An exposed β-strand poses a double chemical problem: its backbone needs hydrogen-bond partners, while its side chains need neighbours of suitable shape and charge. At this site on an Ig-like domain-containing protein from Bacillota, aliphatic and aromatic side chains lie among acidic and basic ones, and an 84-residue minibinder has to accommodate them all.

Target sequence: MKLLAAPIEVLAWFENGKPHPLRFKLDEKELKIDKVVSVSEEKLAGNRMLIFKCQSEIKGEVQIFEIKYELNTCRWLLWKM

Starting binder: EEILVLTVGDYSLAIPVDEKESSIAILNNGNPLKVTNPAADDDVVQEFIEKFLKLLSPEQAKKAKPWIDEFLEVLKEKRAKLKQ

Structure prediction before any mutation:
Amino acid sequence: MKLLAAPIEVLAWFENGKPHPLRFKLDEKELKIDKVVSVSEEKLAGNRMLIFKCQSEIKGEVQIFEIKYELNTCRWLLWKM
Amino acid sequence: EEILVLTVGDYSLAIPVDEKESSIAILNNGNPLKVTNPAADDDVVQEFIEKFLKLLSPEQAKKAKPWIDEFLEVLKEKRAKLKQ
Repeated sequence: MKLLAAPIEVLAWFENGKPHPLRFKLDEKELKIDKVVSVSEEKLAGNRMLIFKCQSEIKGEVQIFEIKYELNTCRWLLWKM
Repeated sequence: EEILVLTVGDYSLAIPVDEKESSIAILNNGNPLKVTNPAADDDVVQEFIEKFLKLLSPEQAKKAKPWIDEFLEVLKEKRAKLKQ
């Protein structure tokens, strides 16, 4: 799997410290996250990361993508699959 | 505890859904820059939005204004549900 880390702007709701991403902005486009299919956790070089497998409908087609949240820095990253 | 967070660049604006339970914060890479005492009413929310926008570059701030409108709409929606 090829990792592509791009910082993104995210609106998220945190429930008892657990983030739920709602919308993000890529380039000039704001995208609503229709569904979070799964959430998993990994450590990368000692940094805890939450991986959100997300689903969004774009132009009538369902797109699947992953975004990551770095807990230590509160930054969001977009991965392409 | 429910908090609505908008992250733009290295900065985050964190506003509690329950205006009585937690403080508003502006964070830089997860580190608090500005924090209220517990009070997240509309006047304080507006004050922190203005502070947040001033930390952004002029280009980022211009692009962030539609985000602020959506942030406030979502916040209002969640606050209304909390009081049901």

All structures and outcomes here are computed predictions, untested by experiment.

The binder's first strand starts out paired with the target backbone at V10, A12 and F14. Its second helix lies against target residues including L11, R23 and K25, and its loops reach T73 and R75. Every mutation is in the binder, and each variant is built from and compared with the incumbent, the best design so far.

How does the N29M, F71E variant stack up against the starting design on binding?

Prediction: Far behind it, with no reliable bound structure. Binder loop residue N29 hydrogen-bonds to target R75, and F71, in the second helix, rests on target L11. Methionine gives up the polar amide, while glutamate brings charge to a hydrophobic contact. Either could be responsible.

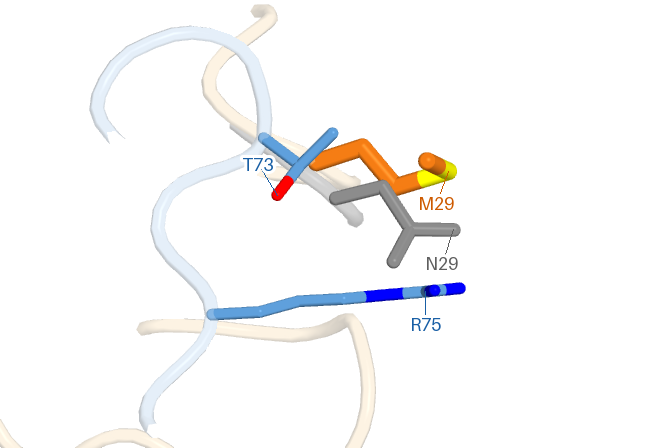
N29M near target T73 and R75, with the old side chain gray, the new one orange and target residues blue. Here and below, any dashes link polar atoms that lie close in one sampled model; the text goes by what most predictions agree on, which may be fewer bonds.

Does the E1S, L4W, T7I variant lose affinity for the target?

Prediction: Yes, a great deal, and the model cannot place it confidently. In the incumbent, E1 bonds through its backbone to target N16, L4 touches target L11 and W13, and T7 pairs with target V10 while touching W76. Tryptophan may crowd the strand, and isoleucine removes a hydroxyl, but their effects cannot be separated.

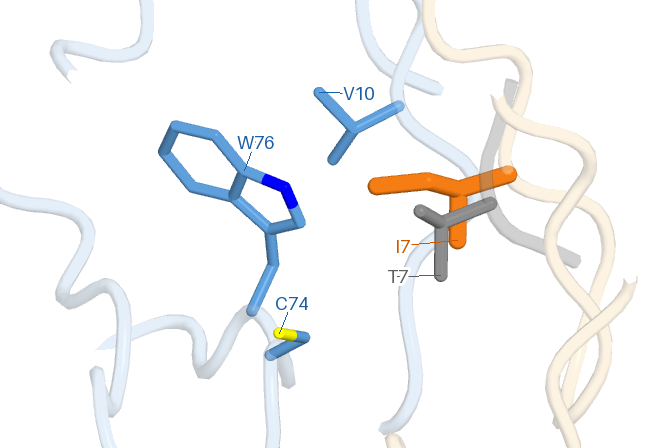
T7I with target V10, C74 and W76.

Do V5A and E70N together damage the interface?

Prediction: No, they likely benefit binding, and this variant becomes the incumbent. On the strand, A5 keeps valine's backbone pairing with target A12 and its contact with F14. On the helix, E70 forms a salt bridge with target R23 but sits near the acidic E30; N70 instead hydrogen-bonds to E30. Relieving that repulsion plausibly outweighs the lost bridge, although alanine may contribute too.

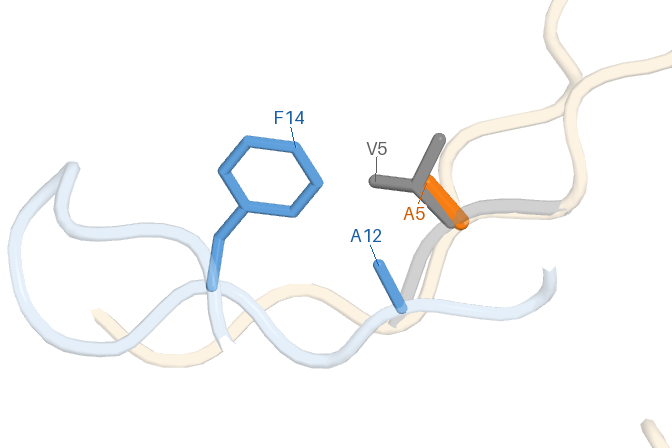
V5A with target A12 and F14.

Is E1D favourable or unfavourable for binding?

Prediction: Neither; it looks neutral, and the incumbent stays. The shorter acid keeps the terminal backbone pairing with target N16 and adds another hydrogen bond there, while binder E2 gains one to target W13. Position 1 works through its backbone, which may be why side-chain length matters little.

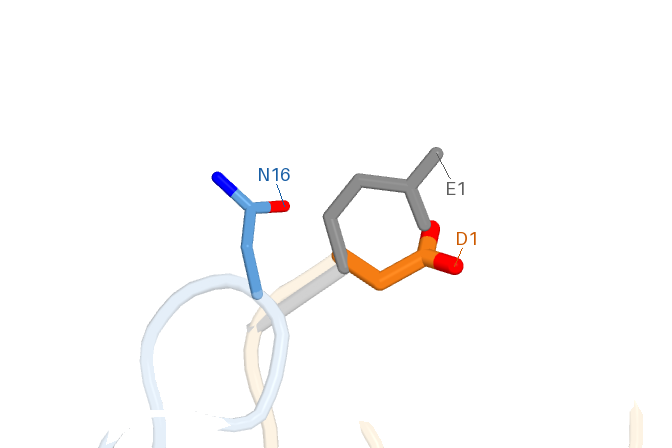
E1D with target N16.

How does the W67D variant compare with the incumbent on binding?

Prediction: It falls far behind, without a dependable binding mode. The helix residue W67 hydrogen-bonds to target E9 and spreads over V10, L11, R23, F24, K25 and E30. Aspartate probably covers too little of this surface, and it brings negative charge near E9 and E30.

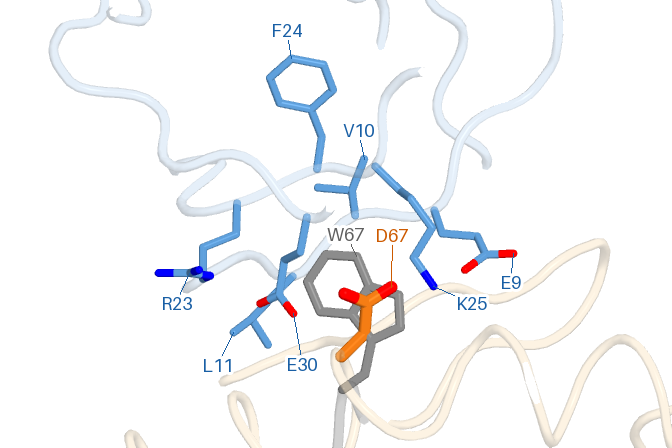
W67D laid onto the earlier design's pose, with target E9, L11, R23, F24, K25 and E30.

Does the A5I, N29T, K63A variant lose affinity?

Prediction: Yes, heavily, and no convincing complex emerges. Isoleucine adds bulk where A5 meets target F14, and threonine replaces an N29 that now only grazes the target. Alanine removes the helix lysine that forms a salt bridge with target E28. Crowding and the missing charge are both possible causes.

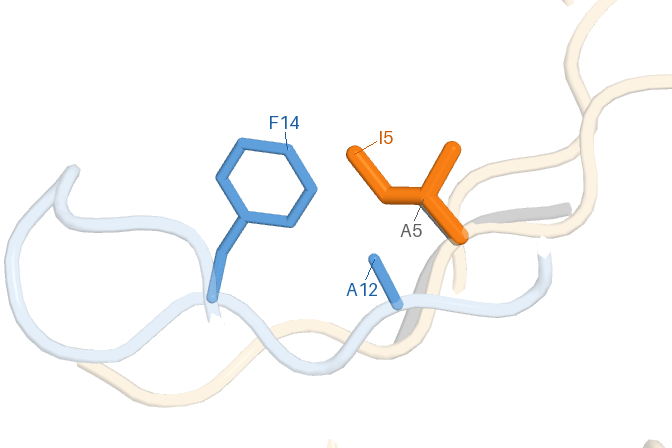
A5I with target A12 and F14.

Is the interface harmed by T7V, K63Y and W67Y?

Prediction: Yes, binding likely suffers severely, and the binder's placement is uncertain. Valine removes the T7 hydroxyl near target W76, Y63 cannot reproduce the salt bridge to target E28, and Y67 offers a smaller ring to the patch around target F24. No single mutation can be blamed.

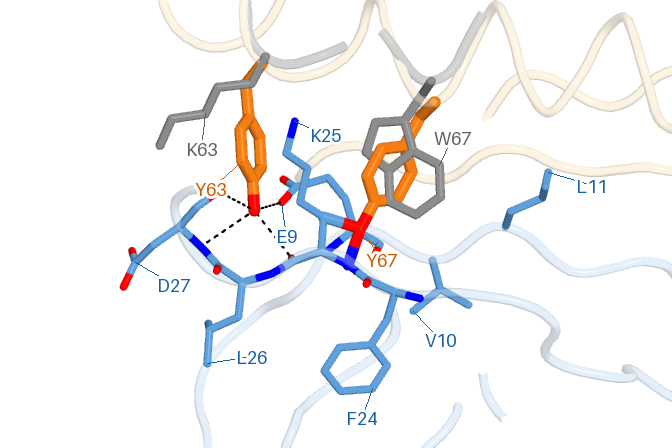
W67Y and K63Y with target E9, V10, L11, F24, K25, L26 and D27.

Would E2W be favourable or unfavourable for binding?

Prediction: Strongly unfavourable. At the start of the strand, E2 lies against target W13 and near the like-charged E15. Tryptophan removes that repulsion and touches both residues, so the contacts do not explain the predicted loss.

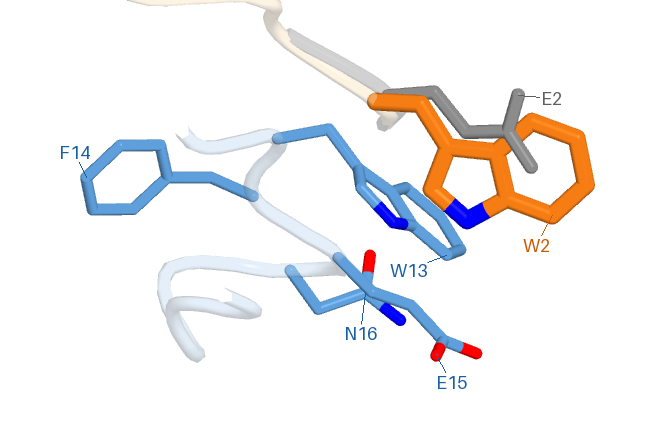
E2W with target W13, F14, E15 and N16.

Where does the E2A, V8Q, F71L variant stand against the incumbent on binding?

Prediction: Far behind it. A2 still touches target W13, Q8 adds a hydrogen bond to valine's contact with target E9, and L71 still meets target L11. The smaller side chains at 2 and 71 may pack less well, but the contacts show no clear cause.

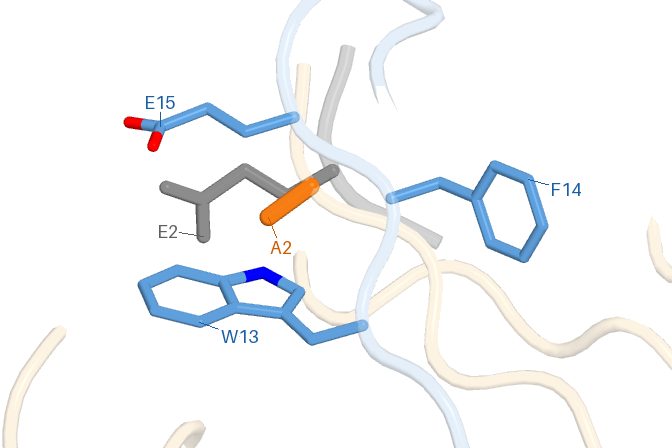
E2A with target W13, F14 and E15.

Does the E1G, E2Q, P66E variant give up affinity?

Prediction: No, it gains affinity and becomes the incumbent. G1 keeps the backbone pairing with target N16. Q2 packs against and hydrogen-bonds to target W13, without a charge to oppose E15. In the helix, P66 scarcely reaches the target, whereas E66 forms a salt bridge with target K25. Binder K63 meanwhile leaves its bridge with target E28 and touches E9. Better charge matching is a reasonable inference, with credit belonging to the set.

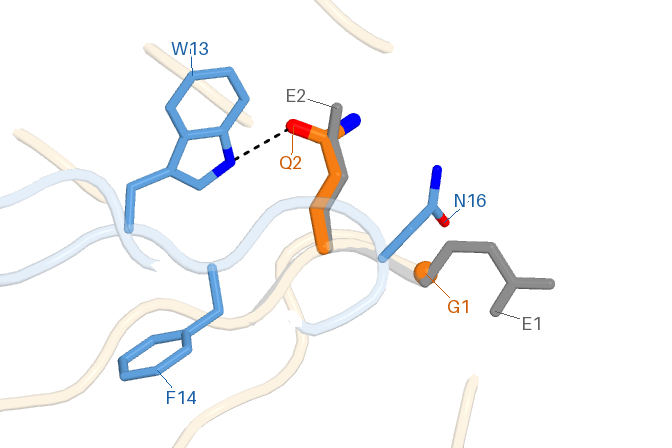
E1G and E2Q with target W13, F14 and N16.

Does W67M damage the interface?

Prediction: No, it likely improves binding and is carried into the new incumbent. Methionine loses the indole's hydrogen bond to target E9 and its contact with L11, but still packs against E9, R23, F24, K25 and E30. Binder K63 gains a salt bridge to E9, and N29 replaces G30 in bonding to the target T73 backbone. A long, flexible, uncharged chain may cover the patch, as aspartate presumably cannot, while letting its neighbours settle.

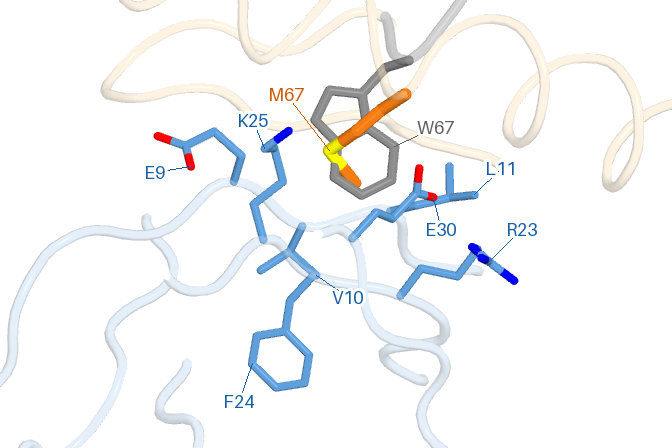
W67M with target E9, V10, L11, R23, F24, K25 and E30.

Is L4E favourable or unfavourable for binding?

Prediction: Very unfavourable, leaving no trustworthy bound arrangement. L4 extends from the strand onto target L11 and W13. A carboxylate there would probably shed water without finding a compensating partner, and this lone mutation points to a need for hydrophobic packing.

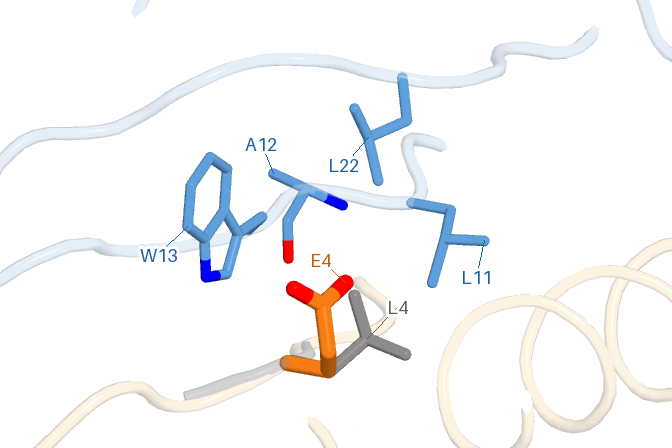
L4E laid onto the earlier design's pose, with target L11, A12, W13 and L22.

How does the Q2L, V8E, F71N variant stack up against the incumbent on binding?

Prediction: Far behind it, with no settled position on the target. Leucine cannot make the Q2 hydrogen bond to target W13, glutamate puts an acid where V8 touches target E9, and asparagine replaces the ring on target L11 with a polar group. Each is a plausible liability.

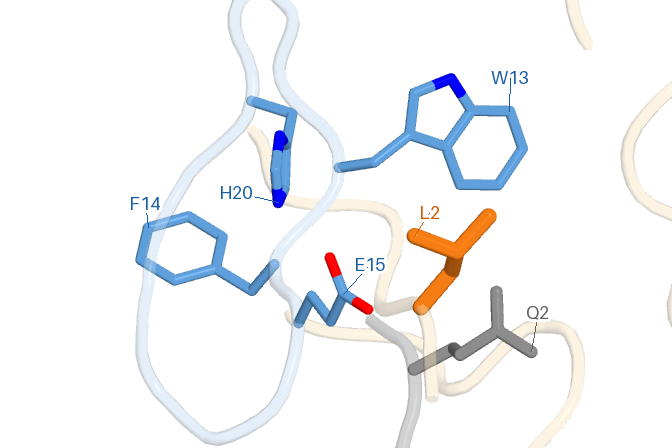
Q2L with target W13, F14, E15 and H20.

Does the K62H, F71L variant lose affinity?

Prediction: Yes, affinity drops. The helix residue K62 only brushes target E28, and H62 makes no consistent contact. L71 still touches target L11, but binder K63 switches its salt bridge from target E9 to E28, binder E59 approaches that same acid, and N29 loses target T73. The helix may be seated differently, through either mutation.

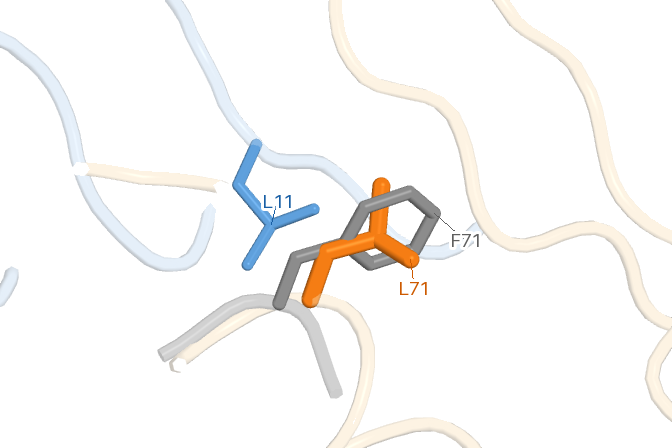
F71L with target L11.

Do I3W, L6F and T7H together harm the interface?

Prediction: Yes, binding likely suffers. Along the strand, W3 keeps the backbone pairing with target F14, and H7 adds hydrogen bonds to target W76 and the C74 backbone. However, F6 loses leucine's packing on target L11, and binder N29 and K63 lose their bonds to target T73 and E9. The new bonds apparently do not repay those losses.

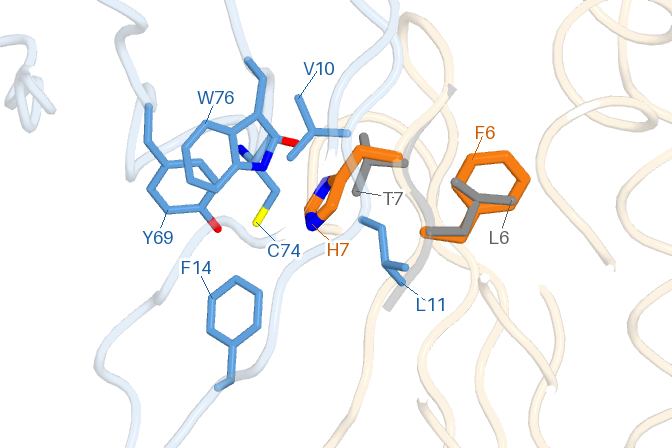
T7H and L6F with target V10, L11, F14, Y69, C74 and W76.

Is the combination N29T, N70D, F71I favourable or unfavourable for binding?

Prediction: Strongly unfavourable. T29 touches target T73 without asparagine's hydrogen bond. D70 restores a salt bridge to target R23, along with the repulsion from E30. I71 retains target L11, but binder V74 loses it and M67 loses target F24. Charge conflict and looser helix packing may both contribute.

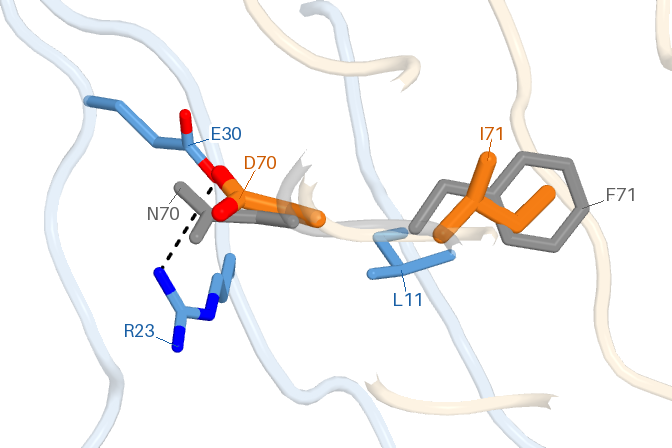
N70D and F71I with target L11, R23 and E30.

How does the A5D, D10E, M67L variant compare with the incumbent on binding?

Prediction: It falls behind. D5 keeps its strand pairing but brings charge against target F14. In the loop, E10 loses the salt bridge that D10 makes with target R75. L67 no longer reaches target R23 or F24, and binder L6 and V74 lose target L11. Thinner hydrophobic coverage is one likely explanation.

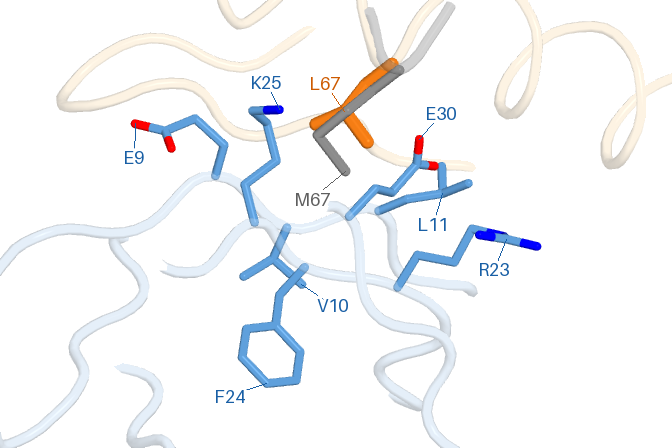
M67L with target E9, V10, L11, R23, F24, K25 and E30.

Does the I3V, D10E variant lose affinity?

Prediction: No, affinity is roughly preserved, and the incumbent stays. V3 maintains the backbone pairing with target F14. E10 again loses the bridge to target R75, while binder N29 shifts its hydrogen bond from target T73 to R75. That bridge therefore seems dispensable here, perhaps because N29 compensates.

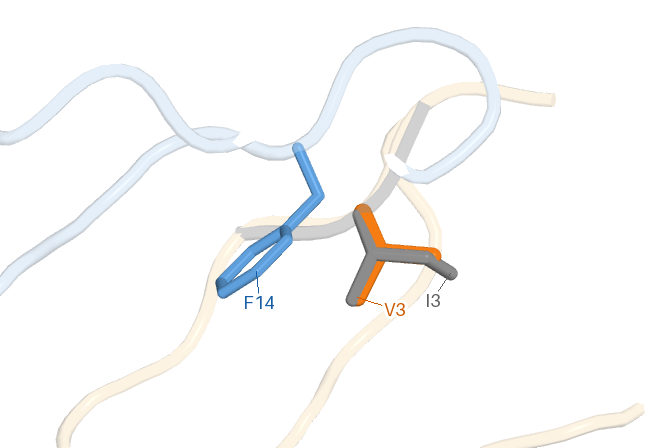
I3V with target F14.

The best design overall is the W67M variant, which also carries E1G, E2Q, V5A, P66E and E70N. It is predicted to bind far better than the starting design, with a confidently modelled interface.

Final binder: GQILALTVGDYSLAIPVDEKESSIAILNNGNPLKVTNPAADDDVVQEFIEKFLKLLSPEQAKKAKEMIDNFLEVLKEKRAKLKQ

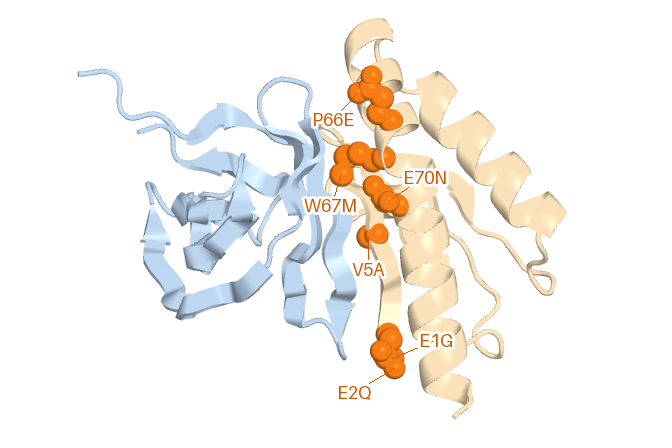
The final complex, with the target pale blue, the binder pale orange and side chains that differ from the start as orange spheres.

For this target, the predictions favour a binder whose backbone at positions 1, 3, 5 and 7 pairs with target N16, F14, A12 and V10. Hydrophobic binder residues L4, L6, F71 and V74 cover target L11, with L4 also meeting W13. Flexible, nonpolar methionine is the preferred residue tested at binder position 67, across the patch around target F24. The evidence from combined mutations also supports a small residue at 5, phenylalanine at 71, neutral amides at 2 and 70 near target E15 and E30, and an acid at 66 opposite target K25. Binder K63 and N29 supply polar links to target E9 and T73, while positions 1, 3 and 10 tolerate the conservative changes tried.

The clearest things to avoid, each predicted to weaken binding sharply by itself, are glutamate at binder position 4, aspartate at 67 and tryptophan at 2. Extra bulk along the strand and an acid at 70 also look risky, though they are tested only in combinations.